# A minibinder against bacterial heat shock protein C

Target, heat shock protein C: MTKPYFHPIVIGEEHFDLSHLEPFSFDIESKLAKRMLTVHVTFSNHCFSRRYKPERHPEGEPILDADTPRPRTFCRTRYRLSKQLPELILGLNHPKCKVTQTAARRNWAYSIKIEDPAGPYYVFFEISRAVQPGRQKQDLNLVVESAYHDDPGEPDPILLGDMAFLILCGKTYLRQPVATKR

Starting binder: MTLREFRERYPALVAFLRFLRRTGATYRSSLAILRPDGSVEINPDLEPEVREALERLVREFRRR

In silico complex, binder last:
Amino acid sequence: MTKPYFHPIVIGEEHFDLSHLEPFSFDIESKLAKRMLTVHVTFSNHCFSRRYKPERHPEGEPILDADTPRPRTFCRTRYRLSKQLPELILGLNHPKCKVTQTAARRNWAYSIKIEDPAGPYYVFFEISRAVQPGRQKQDLNLVVESAYHDDPGEPDPILLGDMAFLILCGKTYLRQPVATKR
Amino acid sequence: MTLREFRERYPALVAFLRFLRRTGATYRSSLAILRPDGSVEINPDLEPEVREALERLVREFRRR
Repeated sequence: MTKPYFHPIVIGEEHFDLSHLEPFSFDIESKLAKRMLTVHVTFSNHCFSRRYKPERHPEGEPILDADTPRPRTFCRTRYRLSKQLPELILGLNHPKCKVTQTAARRNWAYSIKIEDPAGPYYVFFEISRAVQPGRQKQDLNLVVESAYHDDPGEPDPILLGDMAFLILCGKTYLRQPVATKR
Repeated sequence: MTLREFRERYPALVAFLRFLRRTGATYRSSLAILRPDGSVEINPDLEPEVREALERLVREFRRR
């Protein structure tokens, strides 16, 4: 029996499976690093939750991360939209795919247009060189920190310059500067 | 489990199969290792229903 990375969320008789957010790895070709690099992908529970606010938390629903300084409220819209995240992340593996640096350190953004709700779907991620080579098979760790459609409860991101995702991977592996002229 | 249910639960693996020939890359998860030569190493600890659905899906992608 395989232990899930995220246990299903149960609200009354409803079960919300989270297997679509199981970690995975994929290889990219980095011309900059002159080798194949393995990218390990994990997802934060922010991909299906929003900031907990006791005055807005639905009565009877579980509080995610309740024993931490930053508890979360399950968000049905974020959950539904998160189903597309694995395909979006794998789609970054294309020489023409660009990502945008945000003002937050180590955060990058990617967005697509969606139909329901209409507008942008933002995906925020961090990428770093794997710290313990030889103990794990990956070269890079990519964490999807959050993903949401235009959430009025979230401040607008401050977007800087663009970089090709494959270049970002290579620079991250080589420990080169990743700042985009801002 | 049905292939529809499998696709809904494991979209990363399904998406990777679509990209497999374009990237020439390896995919790894708790389910399996998928290699560009078409070989599949399935996690032996998977529940039988998941393993059987995965095997069916891989056969269908190899046929087309």

All structures and outcomes described here were computed rather than measured, and real binding may differ.

## Round 1: R9L/R28K

Under the R9L/R28K variant, interaction with the target was predicted to be strongly disfavoured. In the starting design, binder R9 formed a salt bridge with target D17 and hydrogen bonds with target S19 and H20. On the binder's first strand, R28 paired its backbone with target S25 and its charge with target D27.

The variant could not be placed reliably. Leucine cannot form a salt bridge, and lysine keeps arginine's charge but not its forked hydrogen-bonding group, so either mutation may have hurt. The starting design remained the template.

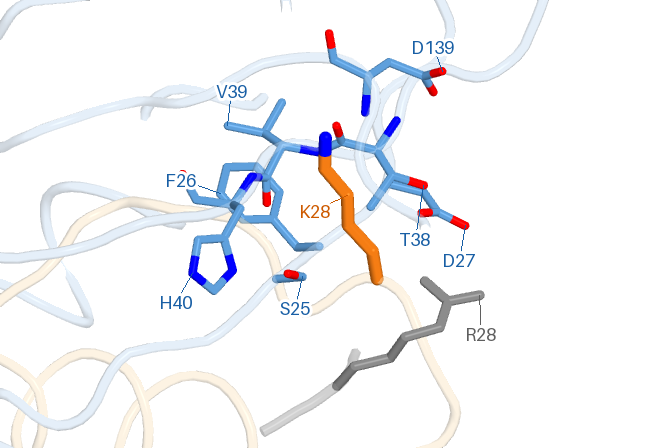
R28K, with the old side chain in gray, the new one in orange and target residues, including S25, D27 and T38, in blue. Only one of the repeated predictions is pictured each time, with dashes for its possible hydrogen bonds; the text counts only contacts that most of the models share.

## Round 2: A12V/L46F

A12V/L46F was predicted to render the binder less potent than the template and was not kept. Valine, in the binder's second helix, lay against target F24 and P86 as alanine had, while loop position 46 made no lasting contact in either form. Binder R9, however, lost its bonds to target D17, S19 and H20. New hydrogen bonds from binder R22 and S30 to target N93 and E22, respectively, apparently did not compensate.

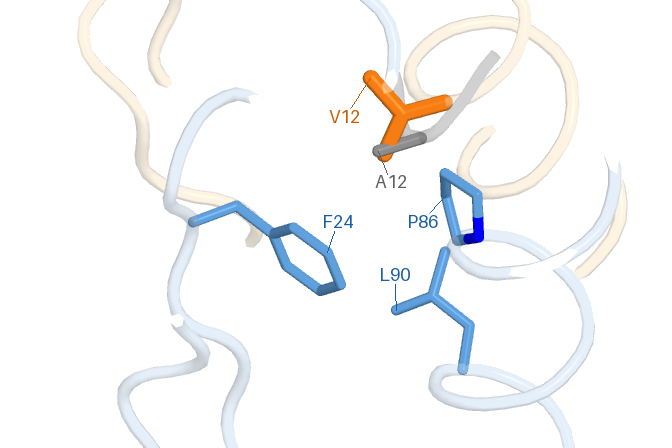
A12V with target F24, P86 and L90.

## Round 3: Y27P/R28V

Y27P/R28V greatly weakened predicted binding, and the template stood. Binder Y27 had rested on target F24, between two binder residues that hydrogen-bonded to the backbone of the target's strand. No dependable complex emerged for the variant. Proline fits poorly within a strand and may have distorted this pairing, while valine could not replace the salt bridge to target D27.

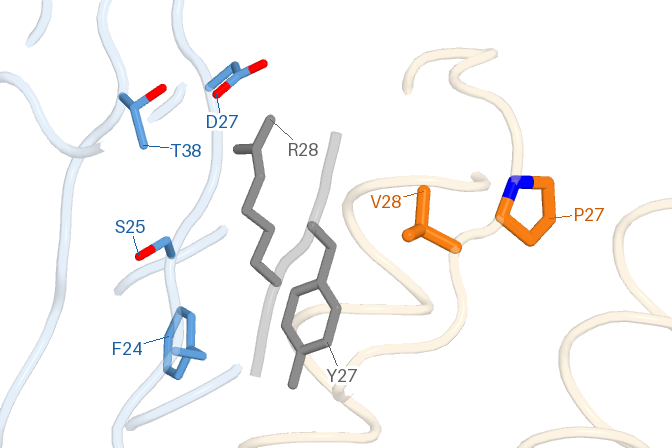
Y27P and R28V with target F24, S25, D27 and T38.

## Round 4: L17F/E47D

Once L17F/E47D was made, the modelled interaction was strengthened, and the variant became the template. Position 17, in the binder's second helix, had no persistent target contact before or after. Shortening the acidic side chain at loop position 47 removed a glancing contact with target M1.

Elsewhere, binder F19 gained contact with target E87, and binder P11 lost contact with target P86. These small shifts did not clearly explain the gain.

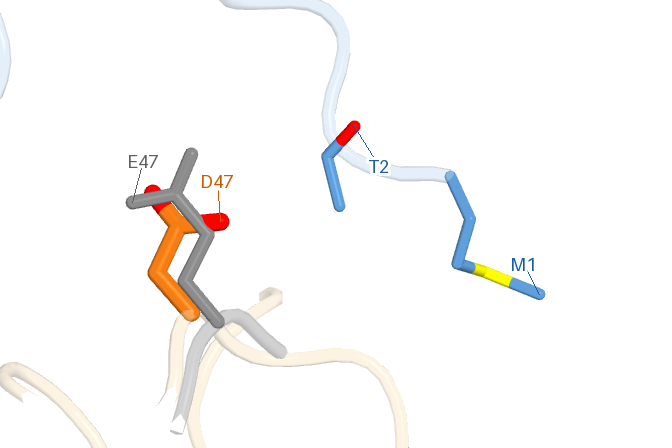
E47D with target M1 and T2.

## Round 5: A12L/A25L

Carrying A12L/A25L, the binder was expected to engage the target far less readily, and the pair was dropped. Binder A12 had sat against target F24 and P86, and binder A25, in the loop before the strand, against target D27. The variant's position on the target was uncertain. A branched leucine may have fitted badly at either site, and at 25 it may have crowded the neighbouring strand pairing.

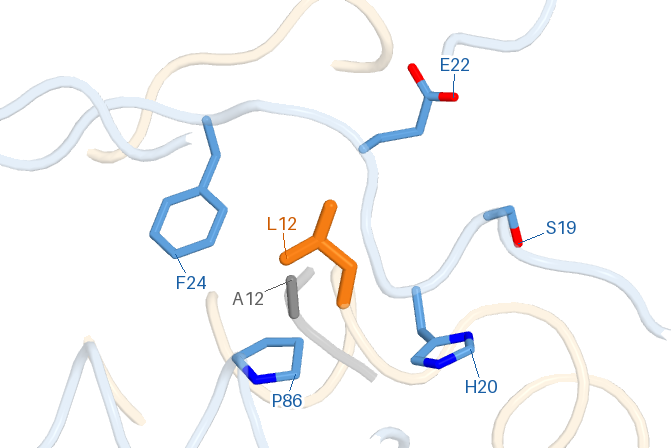
A12L with target H20, E22, F24 and P86.

## Round 6: F16L/N43I

With F16L/N43I, association was computed to be heavily disfavoured, leaving the template unchanged. From the second helix, binder F16 had touched both F24 on a target strand and L90 on a target helix, whereas binder N43 lay in a loop without regular contact. No trustworthy arrangement was found after mutation. Leucine may have been too small to span the two hydrophobic partners, although an effect of N43I could not be excluded.

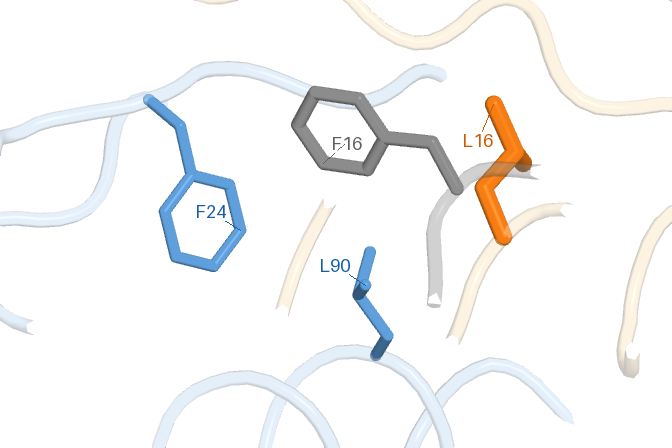
F16L with target F24 and L90.

## Round 7: F19I/R22M

F19I/R22M was predicted to make the binder much less potent and was discarded. The ring of binder F19 had covered E87, L90 and G91 on the target helix, but isoleucine only grazed L90. Binder R22 had leaned on target H94, and methionine found no stable partner. Although binder R9 gained a backbone hydrogen bond to target S19, the thinner packing at this end of the second helix probably outweighed it.

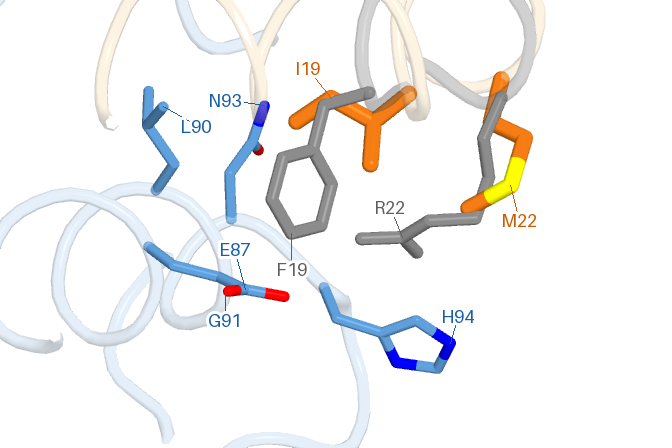
F19I and R22M with target E87, L90, G91, N93 and H94.

## Round 8: A12F/F19M

A12F/F19M strengthened predicted binding, and both mutations entered the template. Binder F12 kept alanine's contacts with target F24 and P86 and also reached H20 and E22 in the target loop. Binder M19 held on to target L90 but gave up E87 and G91, while binder R9 added packing against target S19.

The broad, flat ring at 12 plausibly filled space that alanine had left open, though its contribution was not separated from that of the flexible methionine.

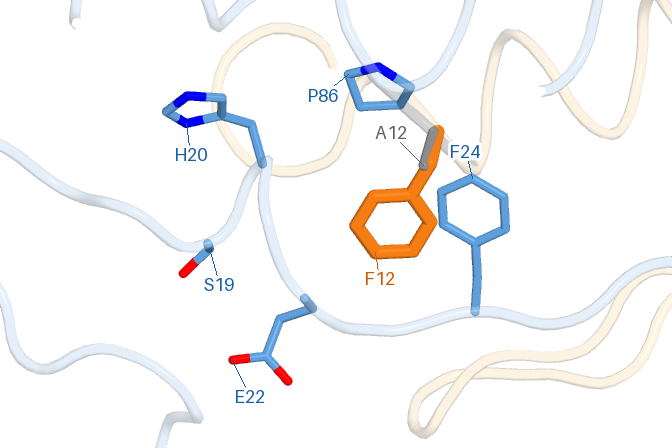
A12F with target H20, E22, F24 and P86.

## Round 9: Y10E/A15I

Once Y10E/A15I was introduced, the computed interaction was severely undermined, so the template was retained. Binder Y10, in a loop, had lain on target S19, and binder A15, in the second helix, on target E87. The variant had no well-defined binding mode. Glutamate replaced an aromatic surface with a negative charge near an already acidic target loop, and isoleucine may have been too bulky where the helices met.

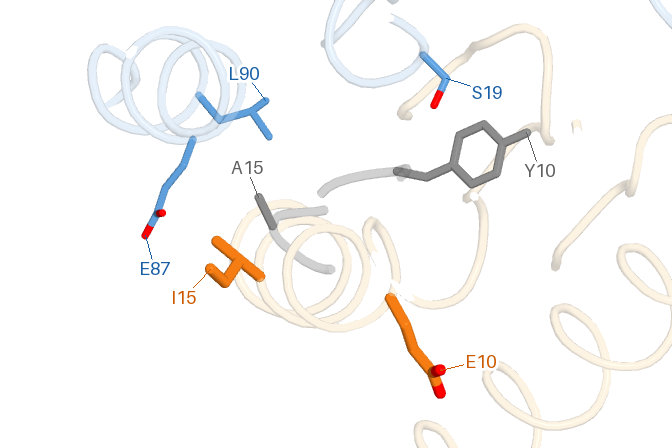
Y10E and A15I with target S19, E87 and L90.

## Round 10: T26S/R28E

Bearing T26S/R28E, the binder was expected to bind much less readily, and neither mutation was kept. Binder T26 and R28 had made backbone hydrogen bonds to target D27 and S25, respectively. Both replacements could in principle do the same, yet no reliable complex was obtained. Charge reversal was the likelier cause, since glutamate at 28 would repel the target D27 that arginine had attracted.

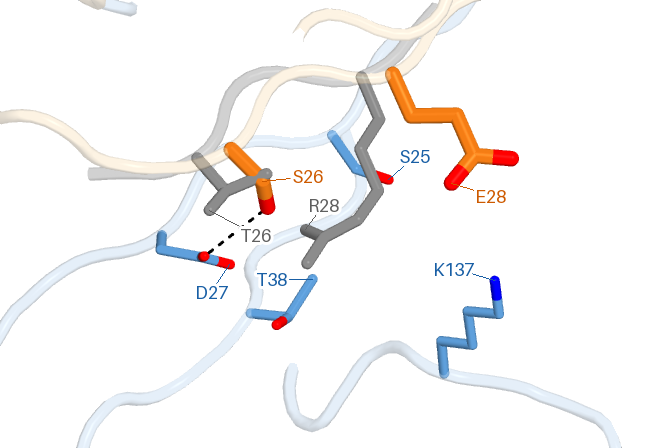
T26S and R28E with target S25, D27, T38 and K137.

## Round 11: L13V/S30V

Under L13V/S30V, binding was predicted to be sharply disfavoured, and the template stayed. Binder L13 had no sustained target contact, and binder S30, just past the strand, had touched target M1. The variant could not be positioned with confidence, and these sparse contacts offered little explanation. Valine is a poorer helix former than leucine, so L13V may have unsettled the second helix.

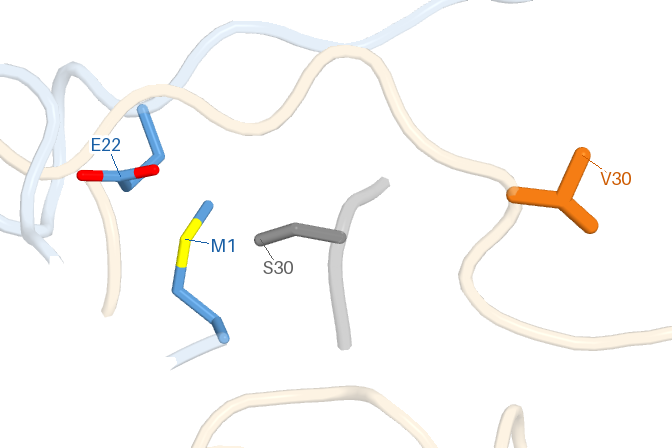
S30V with target M1 and E22.

## Round 12: F12A/L46A

F12A/L46A was modelled as leaving the binder less potent and was not adopted. Alanine at 12 still met target F24 and P86 but no longer reached H20 or E22, and binder A46 only brushed target M1. Binder F16 also lost target F24, and binder Y27 lost target F26.

Gains elsewhere, including a hydrogen bond from binder R22 to the backbone of target N93, were apparently insufficient. The result supported a role for the F12 ring, with L46A as a confounding change.

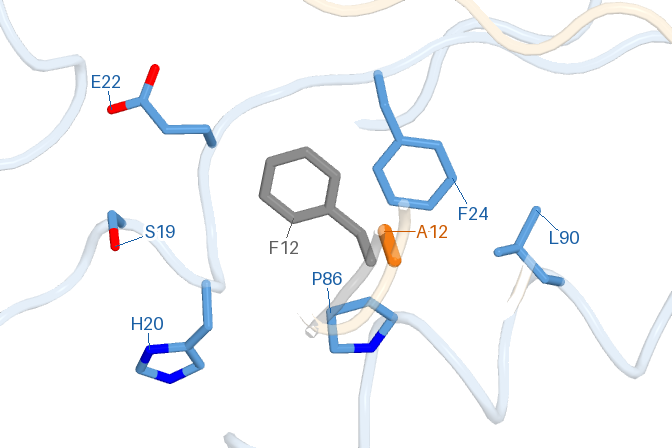
F12A with target H20, E22, F24 and P86.

## Round 13: F12W/D45E

F12W/D45E greatly weakened computed binding and was set aside. Tryptophan kept the contacts with target H20, E22, F24 and P86 and added a hydrogen bond to the backbone of target S19. In a binder loop, D45 had skimmed target M1, and E45 skimmed both M1 and T2. The contacts did not account for the loss, and the extra hydrogen bond was no guarantee of a better design.

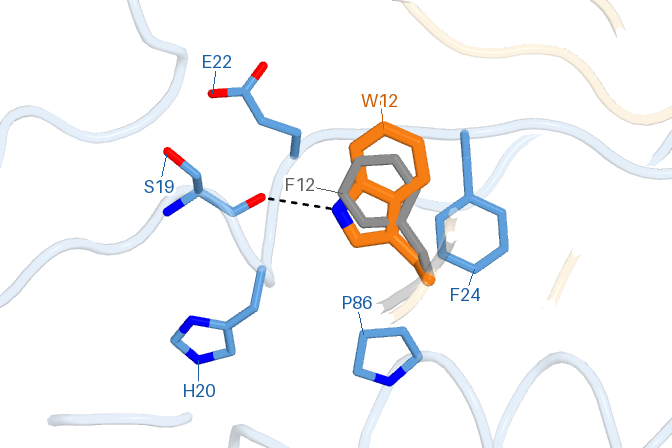
F12W with target S19, H20, E22, F24 and P86.

## Round 14: P11A/F12R

After P11A/F12R, the predicted interaction was badly undermined, and the template held. Binder P11 and F12, at the start of the second helix, had both pressed on target H20. The variant found no convincing placement. Arginine may have been costly to bury beside the nonpolar F24 and P86 of the target, and removing proline may have loosened the entry to the helix.

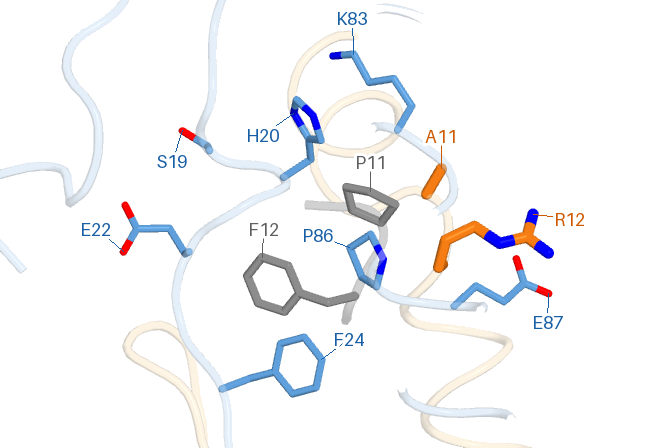
P11A and F12R with target H20, E22, F24, K83 and P86.

## Round 15: R9H/R28F

With R9H/R28F in place, the binder was expected to associate far less readily, and the pair was rejected. Binder R9 and R28 had formed salt bridges with target D17 and D27, respectively, and the variant gave no credible bound structure. Histidine is shorter than arginine and mostly neutral, and phenylalanine is uncharged, so both bridges were probably forfeited. As in round 1, the two positions could not be judged separately.

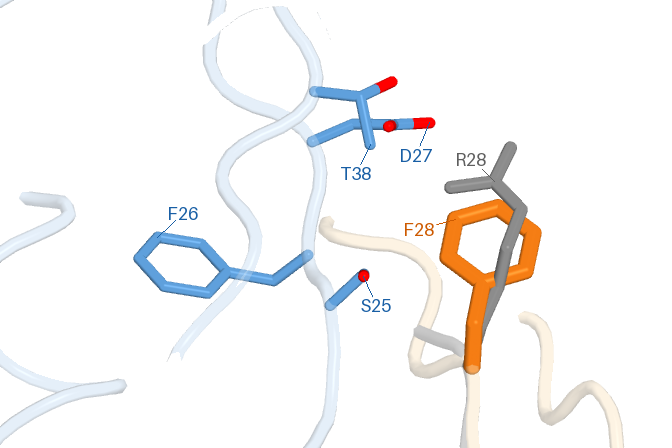
R28F with target S25, F26, D27 and T38.

## Round 16: L20R/V58A

L20R/V58A strengthened modelled binding and was carried forward. Neither position 20, in the binder's second helix, nor 58, in its third, made a lasting target contact before or after. Binder R9 lost its packing against target S19, which did not explain an improvement. Both mutations reduced hydrophobicity and may have acted through the binder's own fold.

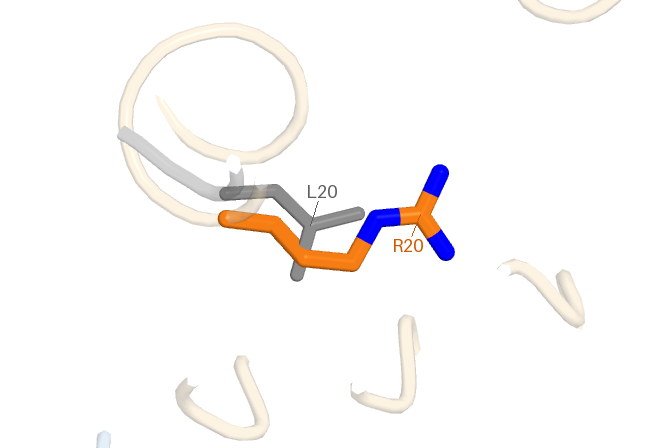
L20R, with no target residue near enough to be drawn.

## The resulting design

The best design was that of round 16, which carried A12F/L17F/F19M/L20R/E47D/V58A. It was predicted to bind far better than the starting design, through a confidently modelled interface.

Final binder: MTLREFRERYPFLVAFFRMRRRTGATYRSSLAILRPDGSVEINPDLDPEVREALERLAREFRRR

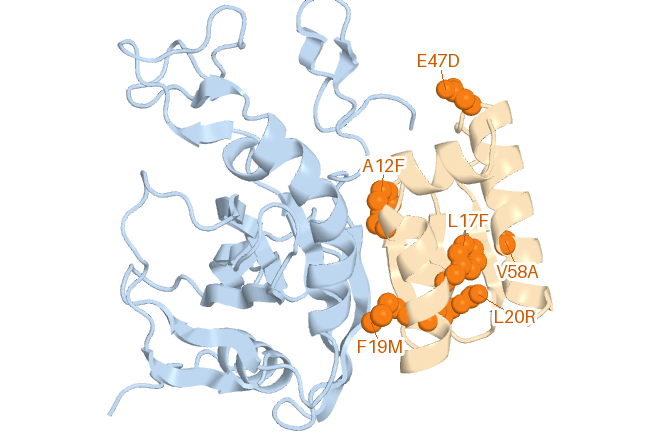
The whole final complex, with the target in pale blue, the binder in pale orange and side chains that differ from the start as orange spheres.

## What the target wants from a binder

The predictions favoured a hydrophobic centre supplied mainly by the binder's second helix. In the final complex, binder F12 lay against target H20, E22 and P86, binder F16 bridged target F24 and L90, and binder M19 also met L90. Phenylalanine was the preferred residue at 12: variants with alanine, valine, leucine, tryptophan or arginine fared worse, though always alongside another mutation. At 19, phenylalanine and methionine both appeared in improved designs, whereas isoleucine made little contact.

Beside this centre, the predictions favoured an intact strand, with the backbones of binder T26 and R28 paired to target D27 and S25, and the ring of binder Y27 on target F26 and L90. Arginines suited the acidic rim, where binder R9, R18 and R28 met target D17, E87 and D27, respectively, although R18 was never varied. Binder R22 bonded to the backbone of target N93, and binder Y10 and P11 covered target S19 and H20.

With the caution that every mutation was tested in a pair, the predictions argued against replacing the arginines at 9 and 28, putting proline in the strand, adding negative charge at 10 or 28, shrinking F16, or enlarging the alanines at 15 and 25.